Substitutions in a nanobody directed at a Chloroflexota 8-oxo-dGTP diphosphatase

The target was an 8-oxo-dGTP diphosphatase from Chloroflexota. Its binding site combined a strand surface around Phe77, a helical patch at Ser125 and Trp126, and a loop around Ala29. All structures and effects on binding described here came from computational prediction, not from laboratory measurement.

Target sequence: MKYIVNVEGAIVRGDQYLMIIRGQGEAHAGGALSFVGGKVETIENATDVLEETLRREIMEEVGIHVSEMSYVQSSHFIAGDDRVVDIVFLCRCEAGEPRIADLQEVESILWLTAAEVQEHSLCPSWTLAAMQRVEAPRHRLKW

Starting nanobody: QVQLVESGGGLVQPGRSLRLSCAASGYISEDVGMAWYRQAPGKQRELVASIASDSSPKYADSVKGRFTISRDNGKNTVYLQMNSLKPEDTAVYYCNVFPAWYWGQGTQVTVSS

Backbone model:
């Protein structure tokens, strides 16, 4: 039995979220509108591994820094032999203008309001569900 | 790791129907989101339909009312029923399981007279 831990960042600036269209590195299939994120890798001893993984993925994929991360939710599911924990953080954009820093993972970058994400033609059901859950914390934190 | 195998594609005349299947190599929990995407030659990829346990199925505007996504958890299979097919539906259709790490290799659908 093995676990995969995936972290996602809902990166907010004003009333807009940084979203990406995942692309070419996904076996040439059409990309989903998604948050930035990635898997926790097998590495040496580390603390704050979820946050550090997410900071790394954000820099690698879109080239920006985030200042604060707030846990939103986690979910567990099974896919074949993989047991997956998916963790969503709300992240405050700290500095920089995002760019496509990993051409294999990111096809495009979009700043979208929550409503625009939910109505976007490439927004799958699971991204829509996650967007609905990040809005309350964003308002509570006045981000 | 899960393997996804699409089947059911083919050459059909406009107005006909096809049913695509995507079989997974093992148990997939009902919470897992599953989707169909397509890519036609020279066009951008697009989401066709998606399904997750905590929301209604979602469809691209171009296929609403014609296509239906469904899932048989007992057989680890997701389906795309495609009715009233049009030449514009010609594409390679791909199955995907959230997170977007698990993709099939695709099945060709060609709609032409």
């Amino acid at each position: 039995m093995k676990y995969i831990v995936n972290v996602e960042g809902a990166i907010v600036r004003g009333d807009q979220y940084l979203m990406i269209i995942r692309g070419q590195g996904e076996a040439h299939a059409g990309g989903a509108l998604s948050f930035v994120g990635g898997k926790v890798e097998t590495i040496e001893n580390a603390t704050d591994v979820l946050e550090e993984t997410l900071r790394r993925e954000i820099m690698e994929e879109v080239g920006i820094h985030v200042s604060e991360m707030s846990y939103v939710q986690s979910s567990h599911f099974i896919a074949g032999d993989d047991r997956v924990v998916d963790i969503v953080f709300l992240c405050r954009c700290e500095a920089g203008e995002p760019r496509i820093a990993d051409l294999q993972e990111v096809e495009s970058i979009l700043w979208l309001t929550a409503a625009e994400v939910q109505e976007h033609s490439l927004c799958p059901s699971w991204t829509l569900a996650a967007m609905q859950r990040v809005e309350a914390p964003r308002h509570r934190l006045k981000w | 790791q899960v393997q996804l195998v699409e089947s059911g594609g083919g050459l059909v005349q406009p107005g006909r129907s096809l049913r695509l299947s995507c079989a997974a190599s093992g148990y997939i929990s009902e919470d897992v989101g599953m989707a169909w995407y397509r890519q036609a030659p020279g066009k951008q990829r697009e989401l066709v339909a998606s399904i997750a346990s905590d929301s209604s199925p979602k469809y691209a505007d171009s296929v609403k009312g014609r296509f239906t996504i469904s899932r048989d958890n007992g057989k680890n299979t997701v389906y795309l029923q495609m009715n009233s097919l049009k030449p514009e539906d010609t594409a390679v259709y791909y199955c995907n399981v959230f997170p977007a790490w698990y993709w099939g290799q695709g099945t060709q659908v060609t709609v032409s007279s």

Residues are numbered sequentially along each chain, not by an antibody scheme, and belong to the binder unless labelled as the target's. Each mutant was compared with its parent, the best design at that point.

1. S50N, applied to CDR2, yielded a looser predicted binder. Ser50 had rested against target Pro124 and hydrogen-bonded to the backbone and side chain of target Ser125. The mutant could not be placed reliably, possibly because the longer amide did not fit this close polar contact.

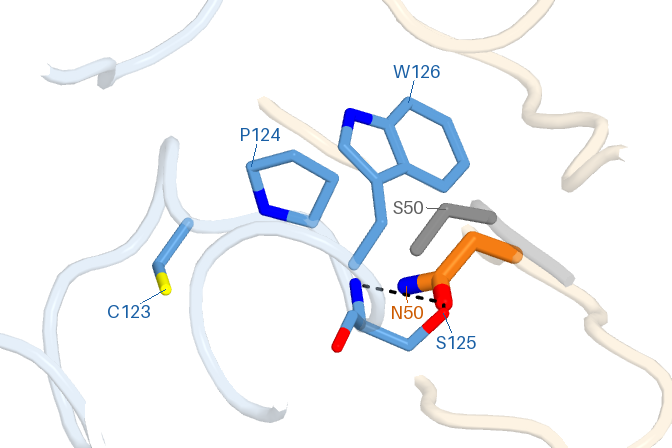
S50N beside target Pro124, Ser125 and Trp126, with the old side chain gray, the new one orange and target residues blue. Here and below, any dashes link polar atoms that lie close in one sampled model; only those that persist from model to model count as bonds in the text.

2. The binder was altered by Y27M in CDR1 and F98R in CDR3, and its predicted grip loosened greatly. Tyr27 had contacted target Ile78 and Gly80, while Phe98 had lain against target Phe77, Asp86 and Trp126. No dependable binding mode emerged. A charge among aromatic rings may have been costly, but neither substitution was tested alone.

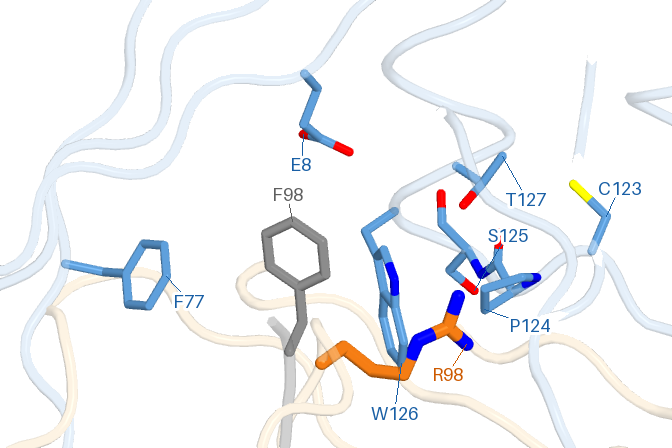
F98R laid onto the parent's pose, near target Glu8, Phe77 and Trp126.

3. With Y102S in CDR3, the binder was predicted to bind about as before. Tyr102 had touched target Ala79 and hydrogen-bonded to target Asp82, whereas serine only grazed the latter. The ring thus appeared dispensable in this background, although the parent was retained.

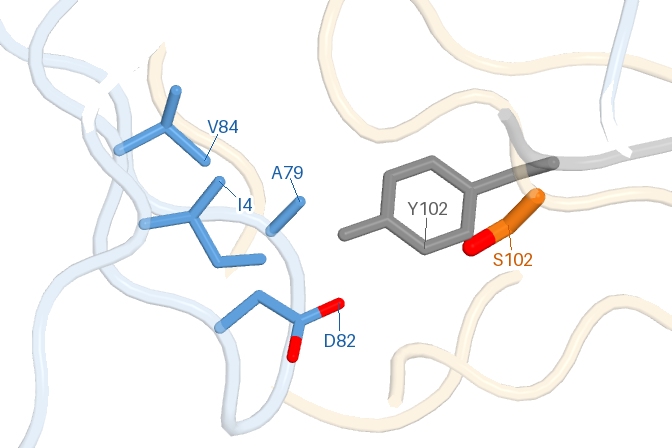
Y102S near target Ile4, Ala79 and Asp82.

4. With G33L in CDR1 and A100G in CDR3 introduced, predicted affinity fell sharply. Gly33 had only brushed target Trp126, Ala100 had made no consistent contact, and the mutant's placement was uncertain. Crowding by leucine or a more flexible CDR3 could have been responsible.

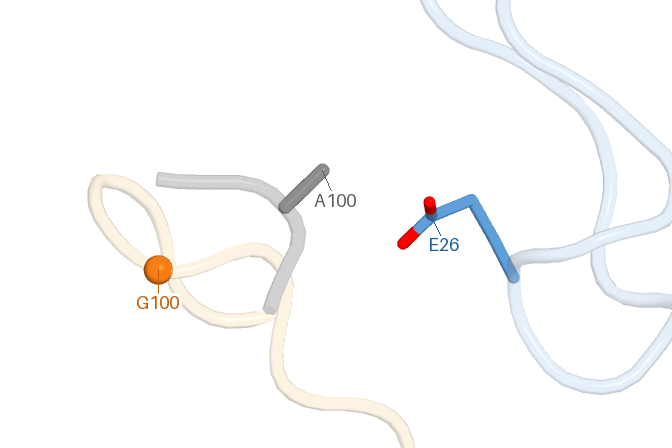
A100G laid onto the parent's pose, with target Glu26.

5. Once N96Y was in CDR3, predicted affinity was much higher. Asparagine had scarcely reached target Trp126. Tyrosine packed against both target Trp126 and Ala29 and hydrogen-bonded to the latter's backbone, apparently bridging the helical patch and the loop. This mutant became the parent.

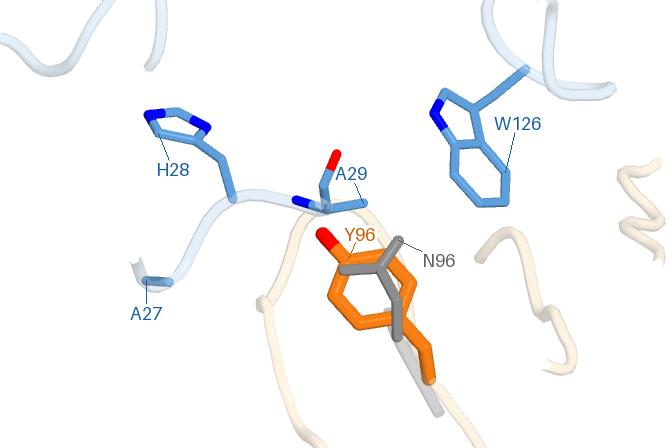
N96Y near target His28, Ala29 and Trp126.

6. P57A, applied to CDR2, gave weaker predicted binding. Proline's marginal contact with target Ser125 disappeared, as did a Ser50 backbone hydrogen bond to that residue and the salt bridge from Asp54 to target Arg133. The rigid ring may have held its neighbours in position.

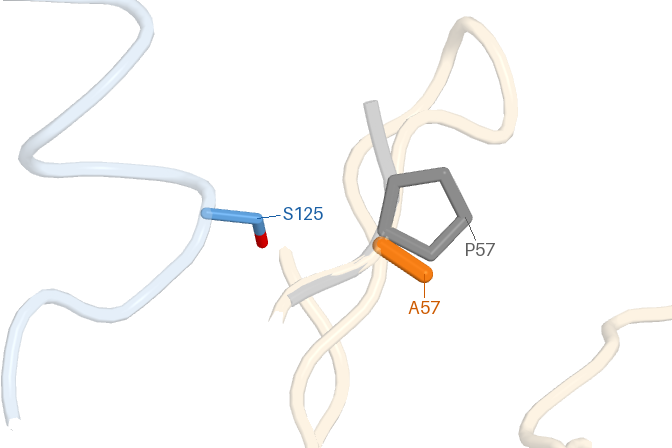
P57A beside target Ser125.

7. The binder was altered by G33P, which tightened its modelled grip. Where glycine had offered almost no surface, proline lay against target Phe77 and Trp126. Its compact nonpolar ring probably suited these aromatic side chains and may have stiffened CDR1. G33P was carried forward with N96Y.

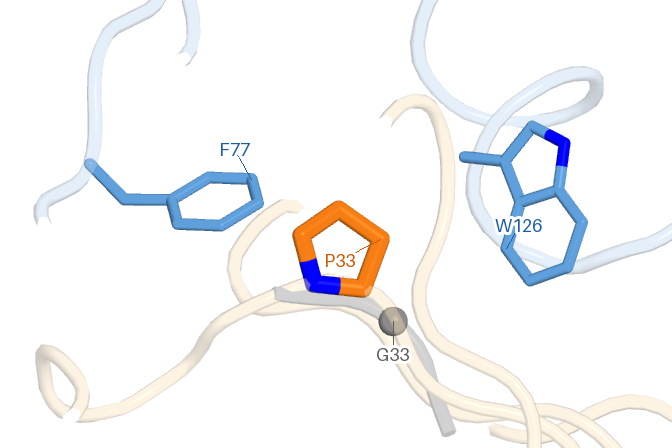
G33P beside target Phe77 and Trp126.

8. With I28F in CDR1, the binder was predicted to bind more loosely. Both side chains contacted target Ala79, so the larger ring gained no new partner. Some distant contacts were lost, but the local ones did not explain the decline.

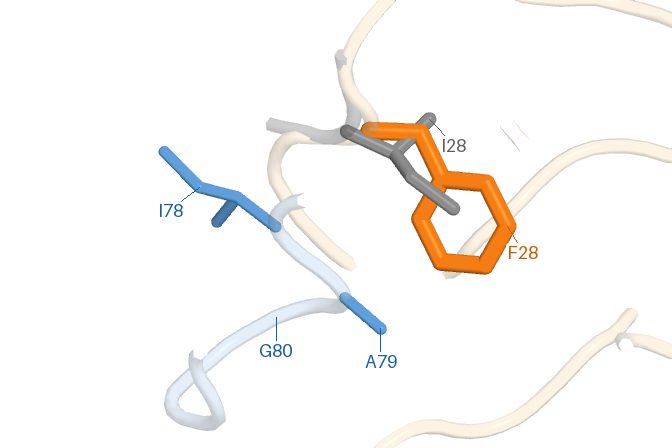
I28F near target Ile78, Ala79 and Gly80.

9. With A100S introduced, computed affinity fell steeply. In this parent, Ala100 sat against target Val84 and hydrogen-bonded through its backbone to target Lys39. Serine maintained neither contact, suggesting that a hydroxyl was poorly tolerated beside the nonpolar valine.

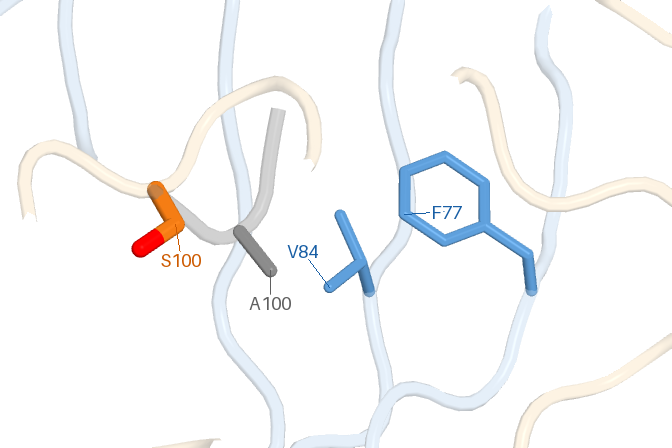
A100S near target Phe77 and Val84.

10. Once Y102R was in the sequence, predicted affinity was lower. Tyrosine's packing against target Ile4 and Ala79 and its hydrogen bond to target Asp82 were lost, and arginine formed no lasting salt bridge. Since serine had been tolerated in an earlier parent, arginine's length or charge may have mattered more than the missing ring.

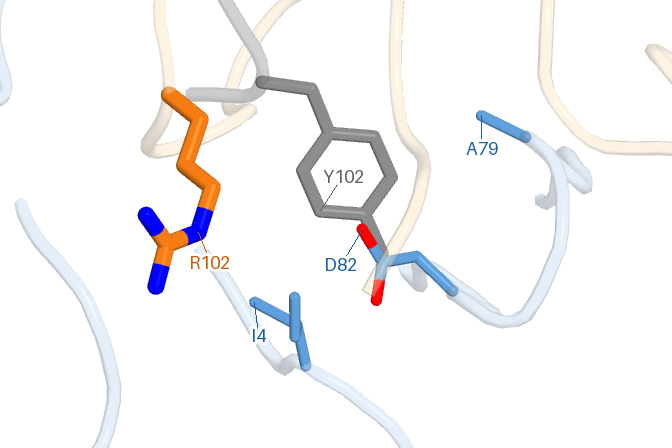
Y102R near target Ile4, Ala79 and Asp82.

11. S29M, applied to CDR1, yielded a far looser predicted binder. Ser29 had touched target Phe77 and hydrogen-bonded to the backbone of target Ile78 through both its own backbone and its hydroxyl. Methionine kept only a glancing contact, and the backbone bond from Tyr27 to target Gly80 also vanished, consistent with disrupted pairing along the strand.

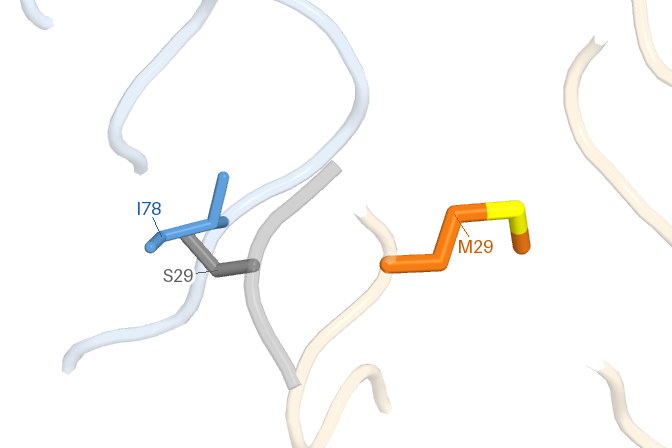
S29M beside target Ile78, with the parent laid onto the mutant's pose.

12. The binder was altered by P99G in CDR3, and its modelled grip weakened markedly. Proline had nestled among target Asn6, Phe77, Val84 and Asp86, whereas glycine hardly reached the valine. Lost packing and greater loop freedom probably both contributed.

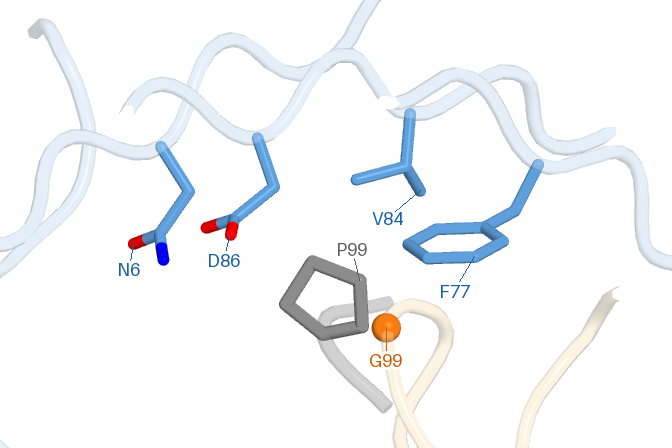
P99G near target Asn6, Phe77, Val84 and Asp86.

13. With W101K in CDR3, the binder was expected to bind less tightly. Tryptophan had lain against target Ala27, His28 and Lys39. Lysine retained only the alanine, adding a hydrogen bond to its backbone, and may have been repelled by target Lys39.

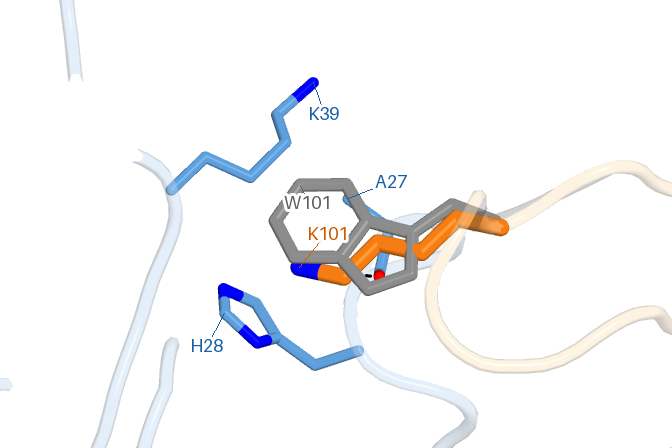
W101K near target Ala27, His28 and Lys39.

14. With P33M and A100G introduced, predicted affinity dropped greatly. The substitutions removed side chains that had met target Phe77 and Trp126 (Pro33) and target Val84 (Ala100), and no reliable complex was obtained. As in mutant 4, bulk at position 33 could not be separated from glycine at position 100.

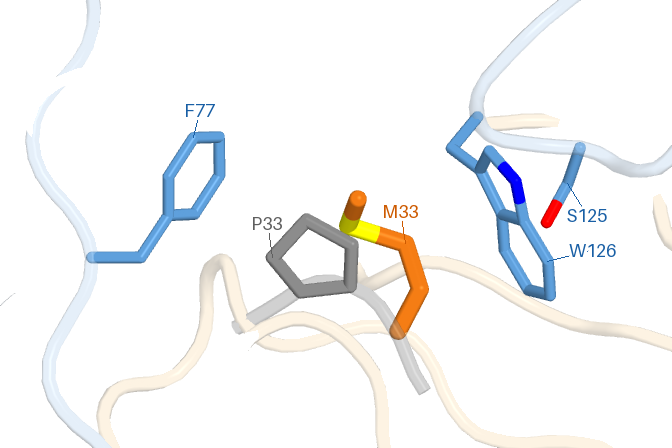
P33M near target Phe77, Ser125 and Trp126.

15. Once Y96S was in the sequence, computed affinity was much lower. Serine lost tyrosine's contacts with target Ala29 and Trp126. Like the original asparagine, it seemed too short to span them.

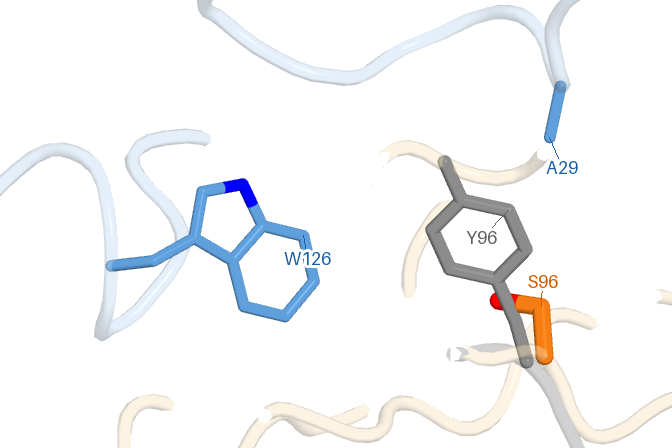
Y96S near target Ala29 and Trp126.

16. A52T, applied to CDR2, produced a weaker predicted binder. Alanine had touched target Ser125 and Trp126. Threonine lost the tryptophan contact and gained a backbone hydrogen bond to target Ser125, while Ser50, Ser56 and Lys58 lost theirs. The branched side chain probably disturbed this network.

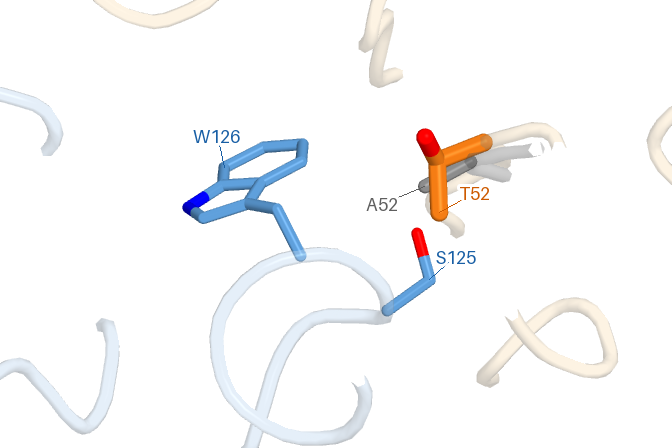
A52T beside target Ser125 and Trp126.

17. The binder was altered by S55F in CDR2 and W101D in CDR3, and its predicted grip tightened. Phe55 gave up serine's contacts with target Ser125, Leu128 and Ala129. Asp101 stayed against target Ala27 and His28, hydrogen-bonded to the histidine and formed a salt bridge with target Lys39. Charge pairing was a plausible cause, consistent with the W101K result, although neither substitution was isolated. Both were kept.

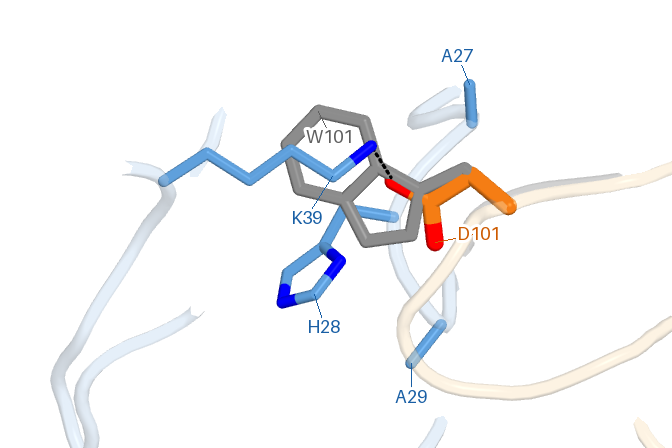
W101D near target Ala27, His28 and Lys39.

The best design was mutant 17, which carried G33P, S55F, N96Y and W101D and was predicted to bind far more tightly than the starting nanobody.

Final sequence: QVQLVESGGGLVQPGRSLRLSCAASGYISEDVPMAWYRQAPGKQRELVASIASDFSPKYADSVKGRFTISRDNGKNTVYLQMNSLKPEDTAVYYCYVFPADYWGQGTQVTVSS

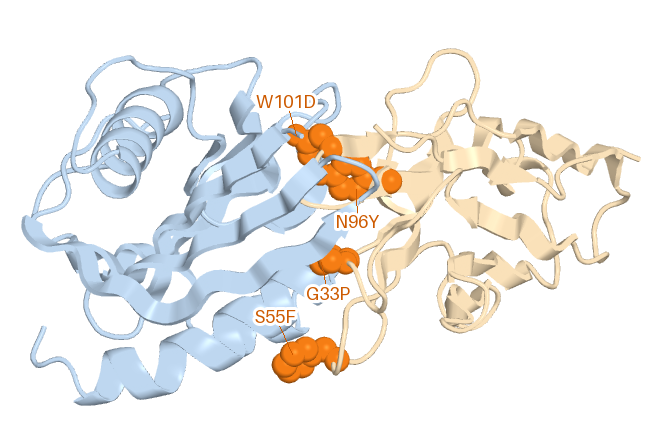
The final complex, with the target pale blue, the binder pale orange and side chains that differ from the start as orange spheres.

Overall, the predictions favored an interface centred on CDR3. They called for tyrosine at position 96 to span target Ala29 and Trp126, and for compact, nonpolar Pro99 and Ala100 against target Val84. Aromatic Phe98 near target Trp126 and acidic Asp101 opposite target Lys39 also appeared suitable, though the evidence came mainly from double mutants. In CDR1, they favored a small hydrogen-bonding serine at position 29 along the backbone of target Ile78, and proline at position 33 against target Trp126. In CDR2, they favored small Ser50 and Ala52 around target Ser125, supported by Pro57. They disfavored the larger side chains tried at positions 28, 29, 50 and 52, short ones at 96, glycine at 99, serine at 100, and positive charge at 101 or 102.